Designing an antibody against a cyanobacterial DUF2283 protein

The target is a small DUF2283 domain-containing protein from Cyanophyceae. Its site is a surface of strands and connecting loops, where many acidic side chains lie among tyrosines, aliphatic residues and a few basic groups.

Target sequence: MNSIKYDPETDAAYLRIQDGNYIESEEISDGVILDYDENDNVIAVEFLGVSTLSPSHWQKLQSQLPAIAYGQLQAFFANPIHA

Starting antibody Fv, with heavy and light variable domains: VH: QVQLPESGPRLVKPSETLSLTCSVSGERIIKRIATWTWIRQHPGKGLEWIGNIYSNGKTRYSPSLKTRLTISIDTSKNQFYLRLNSATAADTAVYYCARILKSFTLSPGGDGGRAVWGQGTTVTVSS VL: DIVMTQSPLSLPVTPGEPASISCRSSQSLLDSDGNNLLDWYLQKPGQSPQLLIYLASNRASGVPDRFSGSGSGTYFTLKISRVEAEDVGVYYCMQDLQKPFTFGQGTKVEIK

All structures and binding outcomes here come from computation, not from experiment. Residues are numbered sequentially along each chain rather than by an antibody scheme. Antibody residues are marked heavy or light, and all others belong to the target.

In the starting model, CDR-H1 lies across target Tyr22, Glu27 and Glu46, while CDR-H2 meets the loop holding Glu9 and Thr10. CDR-H3 covers target Lys5, Asp7, Tyr14 and Arg16, and the light chain adds salt bridges to Lys5 and Glu9. Each mutant is made from, and compared with, the best design so far, called the parent sequence.

1. Changing heavy lysine 31 to histidine, serine 55 to arginine and lysine 102 to phenylalanine is expected to reduce affinity. In the parent sequence, heavy Lys31 pairs with target Glu27, heavy Ser55 grazes Leu48, and heavy Lys102 pairs with Asp7 and Glu9. The mutant cannot be placed reliably on the target, so its contacts offer no explanation, and the starting sequence stays.

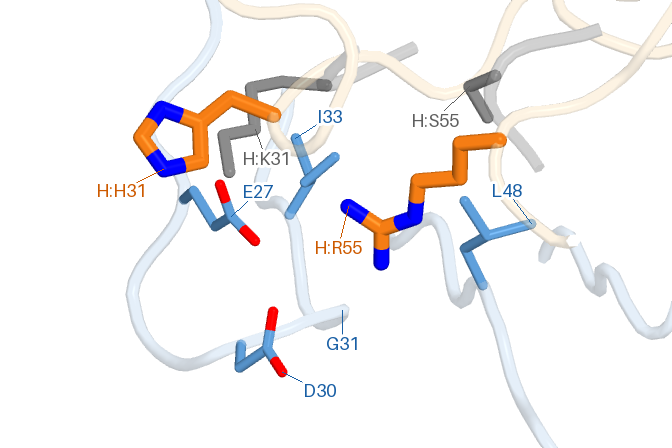
Heavy lysine 31 to histidine and serine 55 to arginine near target Glu27, Ile33 and Leu48, with old side chains gray, new ones orange and target residues blue. Only one of the repeated predictions is pictured each time, with dashes for its possible hydrogen bonds; the description keeps to bonds found in a majority of the models.

2. With heavy lysine 31 to histidine alone, predicted affinity rises sharply. This CDR-H1 residue gives up its salt bridge with target Glu27 and settles against Ser25 and Ile33, while heavy Ser107 gains contact with Arg16. A compact, mostly neutral ring probably suits this strand surface better than a long, flexible cation. The mutant becomes the parent sequence.

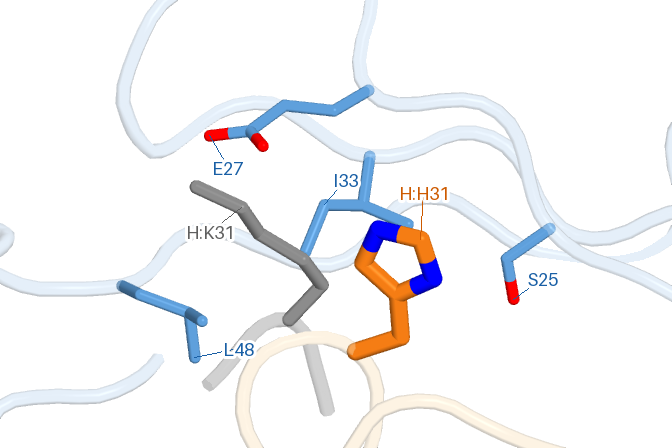
Heavy lysine 31 to histidine beside target Ser25, Glu27 and Ile33.

3. Substituting heavy phenylalanine 104 to glutamate and threonine 105 to serine is predicted to be severely damaging. In the parent's CDR-H3, heavy Phe104 rests on target Lys5, Asp7 and Tyr14, and heavy Thr105 touches Tyr14 and makes a backbone hydrogen bond to Arg16. No dependable model of the mutant complex emerges. Removing an aromatic ring and putting an acid near target Asp7 is a plausible cause, though the serine may contribute.

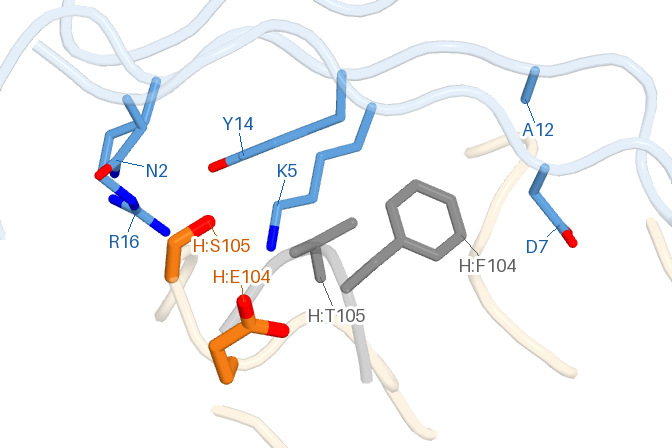
Heavy phenylalanine 104 to glutamate and threonine 105 to serine, overlaid on the parent's pose near target Lys5, Asp7, Tyr14 and Arg16.

4. Predicted affinity falls steeply on changing heavy histidine 31 to alanine, lysine 102 to glycine and threonine 105 to valine. Heavy Ala31 hardly reaches target Ser25 and Ile33, and heavy Gly102 loses the salt bridges to Asp7 and Glu9. Heavy Val105 still meets Tyr14 but lacks the backbone bond to Arg16. The shortened side chains probably leave too little surface in contact, despite small gains elsewhere in CDR-H1.

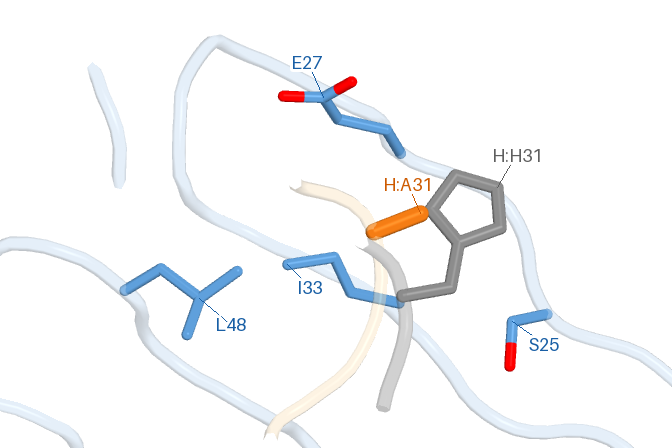
Heavy histidine 31 to alanine beside target Ser25, Ile33 and Leu48.

5. The mutant combining heavy glutamate 27 to isoleucine, arginine 32 to phenylalanine and threonine 105 to tryptophan is expected to reduce affinity greatly. Heavy Ile27 now leans on target Tyr22, heavy Phe32 leaves that residue for Ala12 and Leu48, and heavy Trp105 spreads from Lys5 to Tyr14. The antibody shifts, separating heavy His31 from target Ile33 and breaking the hydrogen bond from heavy Tyr54 to Glu9. The bulky rings may win their contacts by displacing better ones.

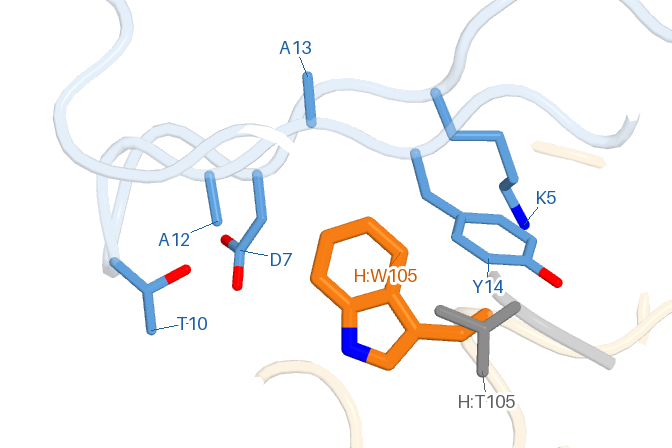
Heavy threonine 105 to tryptophan among target Lys5, Asp7, Ala12 and Tyr14.

6. With heavy asparagine 56 to tyrosine, lysine 58 to serine and serine 107 to aspartate, the modelled interface deteriorates badly. Heavy Asn56 and Lys58 hydrogen-bond to the backbone of target Thr10 and Glu9 in the parent. The tyrosine turns instead to target Leu48 and Gly49, the new serine holds no lasting contact, and heavy Asp107 lets go of Arg16. A looser grip by CDR-H2 on the target loop is a likely part of the cost.

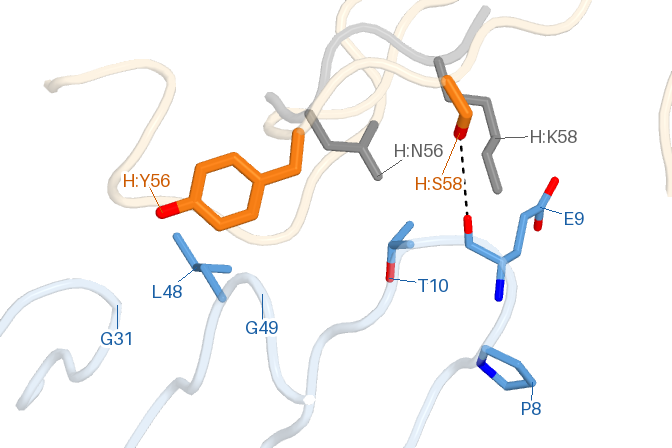
Heavy asparagine 56 to tyrosine and lysine 58 to serine near target Glu9, Thr10, Leu48 and Gly49.

7. Changing heavy isoleucine 30 to valine, lysine 102 to threonine and threonine 105 to isoleucine is predicted to be very harmful. Heavy Val30 remains at the fringe of the interface. Heavy Thr102 offers nothing in place of the salt bridges to target Asp7 and Glu9, and heavy Ile105 keeps Tyr14 but drops the backbone bond to Arg16. Heavy Tyr54 also leaves Glu9, suggesting that this acidic patch is now poorly engaged.

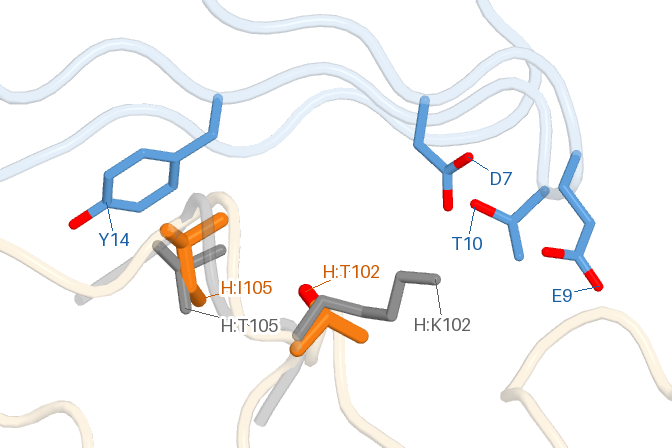
Heavy threonine 105 to isoleucine and lysine 102 to threonine near target Asp7, Glu9 and Tyr14.

8. The single substitution of heavy tyrosine 54 to arginine makes predicted affinity fall sharply. In CDR-H2, the tyrosine lies against target Glu9 and Thr10 and hydrogen-bonds to Glu9. Arginine might seem a natural partner for a glutamate, yet the mutant has no trustworthy bound arrangement. The ring's shape and bonding geometry probably matter more here than charge.

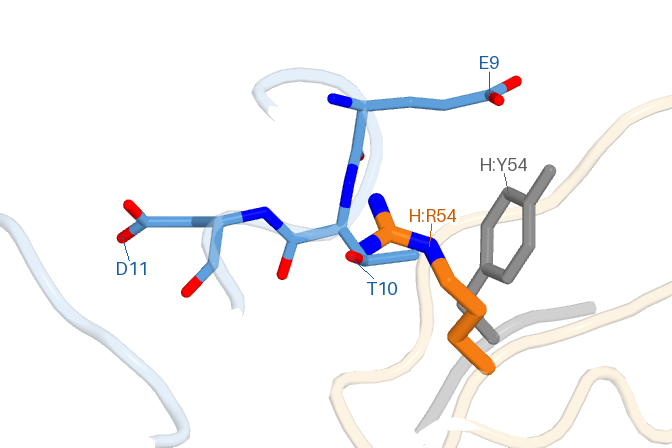
Heavy tyrosine 54 to arginine, overlaid on the parent's pose beside target Glu9, Thr10 and Asp11.

9. Together, heavy arginine 32 to methionine and lysine 102 to arginine are expected to reduce affinity. Heavy Met32 moves from target Tyr22 to Thr10 and Leu48, adding a backbone bond to Glu46, and heavy Arg102 pairs only with Asp7. The antibody shifts and sheds contacts much as in mutant 5. Both mutants replace heavy Arg32, which hints that it helps hold the orientation.

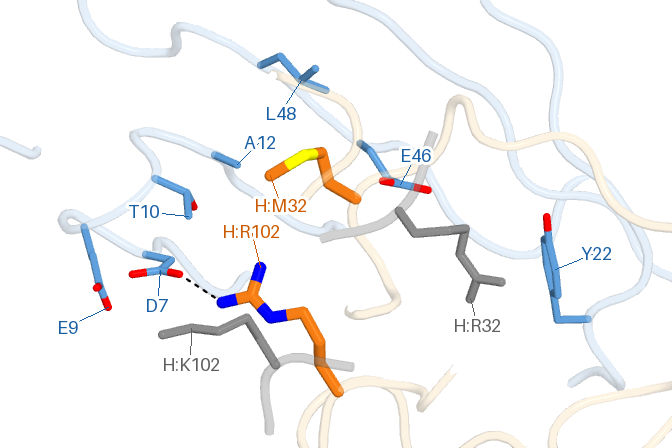
Heavy arginine 32 to methionine and lysine 102 to arginine near target Asp7, Glu9, Tyr22 and Leu48.

10. Pairing heavy glutamate 27 to isoleucine with light aspartate 33 to tyrosine is predicted to be harmful. Heavy Ile27 again makes closer contact with target Tyr22. In CDR-L1, light Tyr33 lies against target Lys5 but cannot form the aspartate's salt bridge. The lost charge pair may outweigh the added packing, and mutant 2 remains the parent sequence.

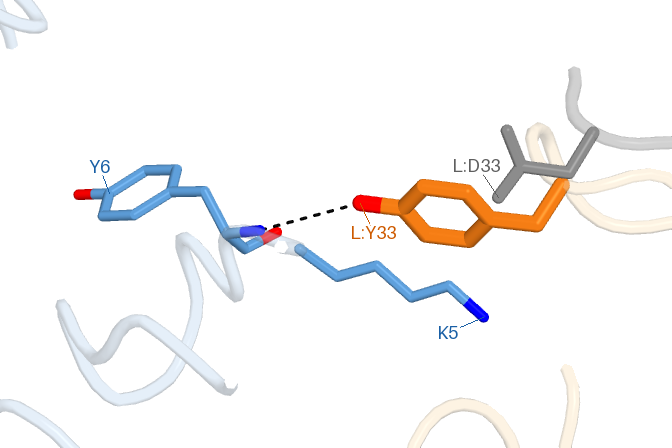
Light aspartate 33 to tyrosine beside target Lys5 and Tyr6.

11. Changing heavy isoleucine 30 to arginine and lysine 102 to phenylalanine is expected to enhance affinity. Where isoleucine only skims the target, heavy Arg30 rests on Leu48 and forms salt bridges with Glu27 and Asp30. Heavy Phe102 trades the lysine's salt bridges for packing against Asp7, so it stays in contact where glycine and threonine do not. Backbone bonds also appear from heavy Ile33 to target Glu46 and from heavy Leu106 to Arg16. Either substitution could be responsible, and both enter the parent sequence.

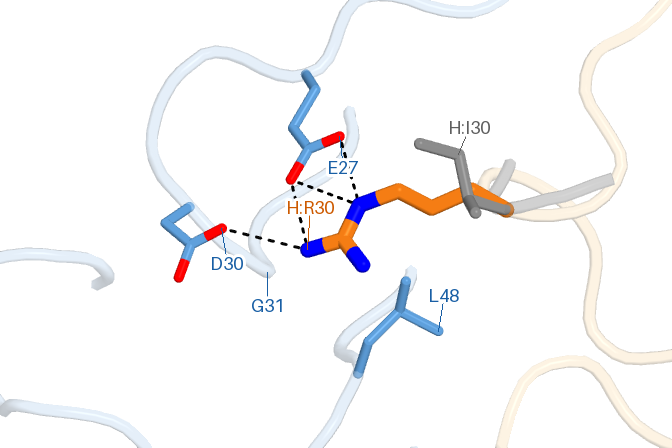
Heavy isoleucine 30 to arginine near target Glu27, Asp30 and Leu48.

12. With heavy arginine 30 to asparagine and leucine 106 to asparagine, predicted affinity falls. Heavy Asn30 loses the salt bridges to target Glu27 and Asp30 and only brushes Leu48. Heavy Asn106 no longer makes the backbone bond to Arg16. Contact thins in both CDR-H1 and CDR-H3, and this mutant alone cannot show which loss matters.

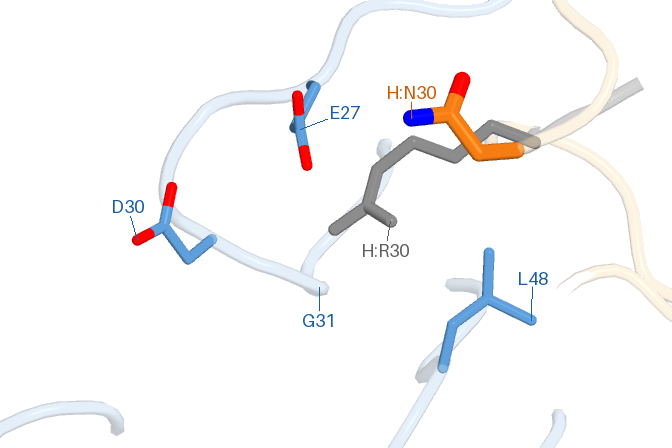
Heavy arginine 30 to asparagine near target Glu27, Asp30 and Leu48.

13. On its own, heavy arginine 30 to methionine is predicted to be tolerated, with affinity about unchanged. The salt bridges vanish here too, and heavy Met30 merely grazes target Ile33 and Leu48, while heavy His31 moves from Ser25 to Glu27. Those charge pairs therefore seem dispensable. Indirectly, this points to heavy Phe102 in the gain of mutant 11 and heavy Asn106 in the loss of mutant 12, without proving either. The parent sequence keeps its arginine.

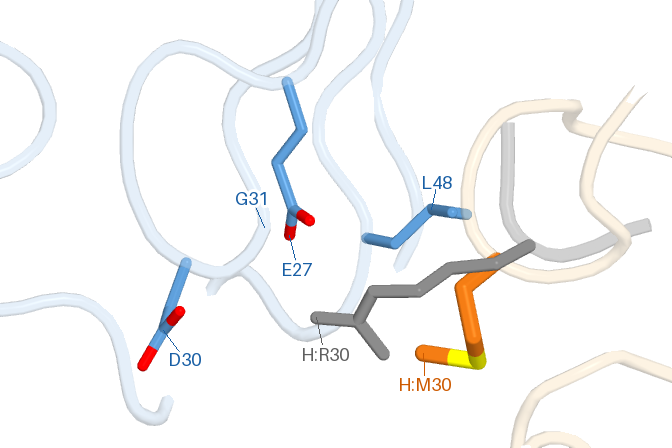
Heavy arginine 30 to methionine near target Glu27, Asp30 and Leu48.

14. With heavy serine 55 to arginine, threonine 105 to valine and leucine 106 to isoleucine, the modelled interface improves. Unlike the short serine, heavy Arg55 lies firmly on target Leu48, hydrogen-bonds to the backbone of Phe47 and takes over the Glu46 salt bridge from heavy Arg32. Heavy Val105 stays on Tyr14, and heavy Phe104, Val105 and Ile106 all make backbone bonds to Arg16. The arginine and valine also appear in mutants 1 and 4, respectively, so a poor combination need not condemn its parts. All three substitutions are carried forward, with their separate shares unknown.

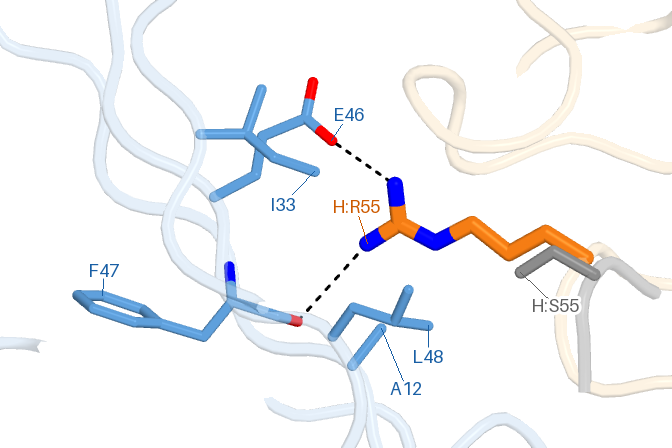
Heavy serine 55 to arginine beside target Glu46, Phe47 and Leu48.

15. Substituting heavy tyrosine 54 to proline and glycine 110 to valine is predicted to be damaging. Heavy Pro54 retains target Thr10 but loses Glu9, and heavy Lys58 and Phe102 lose packing on Glu9 and Asp7. Heavy Val110 finds a new contact with Asp19, which apparently does not compensate. The result agrees with mutant 8 in suggesting that the tyrosine is hard to replace.

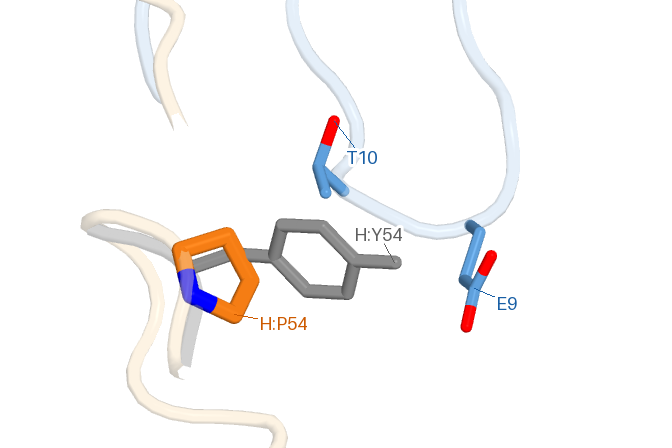
Heavy tyrosine 54 to proline beside target Glu9 and Thr10.

16. Changing heavy aspartate 111 to proline and light aspartate 33 to histidine is expected to reduce affinity greatly. Heavy Pro111 comes to rest on target Tyr22, but light His33 loses the salt bridge to Lys5 and scarcely reaches Tyr6. CDR-H2 also loosens at target Glu9 and Thr10. As in mutant 10, the missing charge pair is a suspect, although proline could also distort CDR-H3.

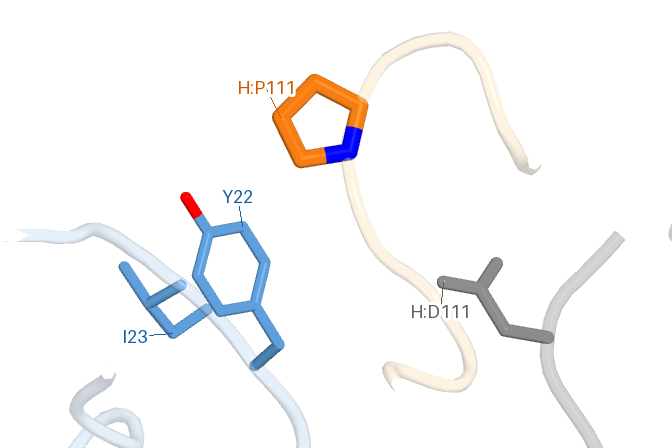
Heavy aspartate 111 to proline near target Tyr22 and Ile23, with the parent overlaid on the mutant's pose.

The best design overall is mutant 14, which has a confidently modelled interface and a predicted affinity far above that of the start. It differs by heavy Arg30, His31, Arg55, Phe102, Val105 and Ile106.

Final sequence: VH: QVQLPESGPRLVKPSETLSLTCSVSGERIRHRIATWTWIRQHPGKGLEWIGNIYRNGKTRYSPSLKTRLTISIDTSKNQFYLRLNSATAADTAVYYCARILFSFVISPGGDGGRAVWGQGTTVTVSS VL: DIVMTQSPLSLPVTPGEPASISCRSSQSLLDSDGNNLLDWYLQKPGQSPQLLIYLASNRASGVPDRFSGSGSGTYFTLKISRVEAEDVGVYYCMQDLQKPFTFGQGTKVEIK

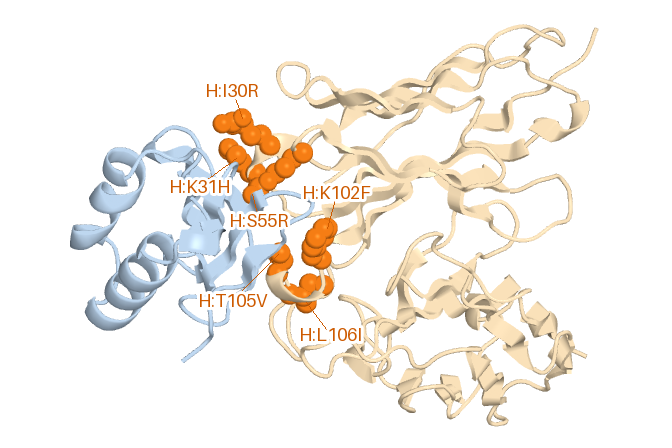
The whole final complex, with the target pale blue, the antibody pale orange and side chains that differ from the start as orange spheres.

In CDR-H1, the predictions favor histidine at heavy 31 against target Ser25 and Ile33, the only gain traced to a single substitution. They also favor keeping heavy Arg32 on Tyr22, while heavy 30 accepts either arginine or methionine. In CDR-H2, the preferred arrangement has heavy Tyr54 and the hydrogen-bonding heavy Asn56 and Lys58 holding the loop at target Glu9 and Thr10, with a long cation at heavy 55 reaching Glu46.

In CDR-H3, the best model places aromatic rings at heavy 102 and 104 over the region of target Asp7. Modest branched side chains follow at heavy 105 and 106, preserving backbone bonds to Tyr14 and Arg16. An acid at light 33 is favored opposite target Lys5.

The predictions disfavor replacing heavy Tyr54 and, judging from combined substitutions, small residues at heavy 102, an acid at heavy 104 and a bulky ring at heavy 105. Although the site is acidic, positive charge alone does not ensure higher predicted affinity, and side chains that fit the surface while preserving the antibody's orientation fare best.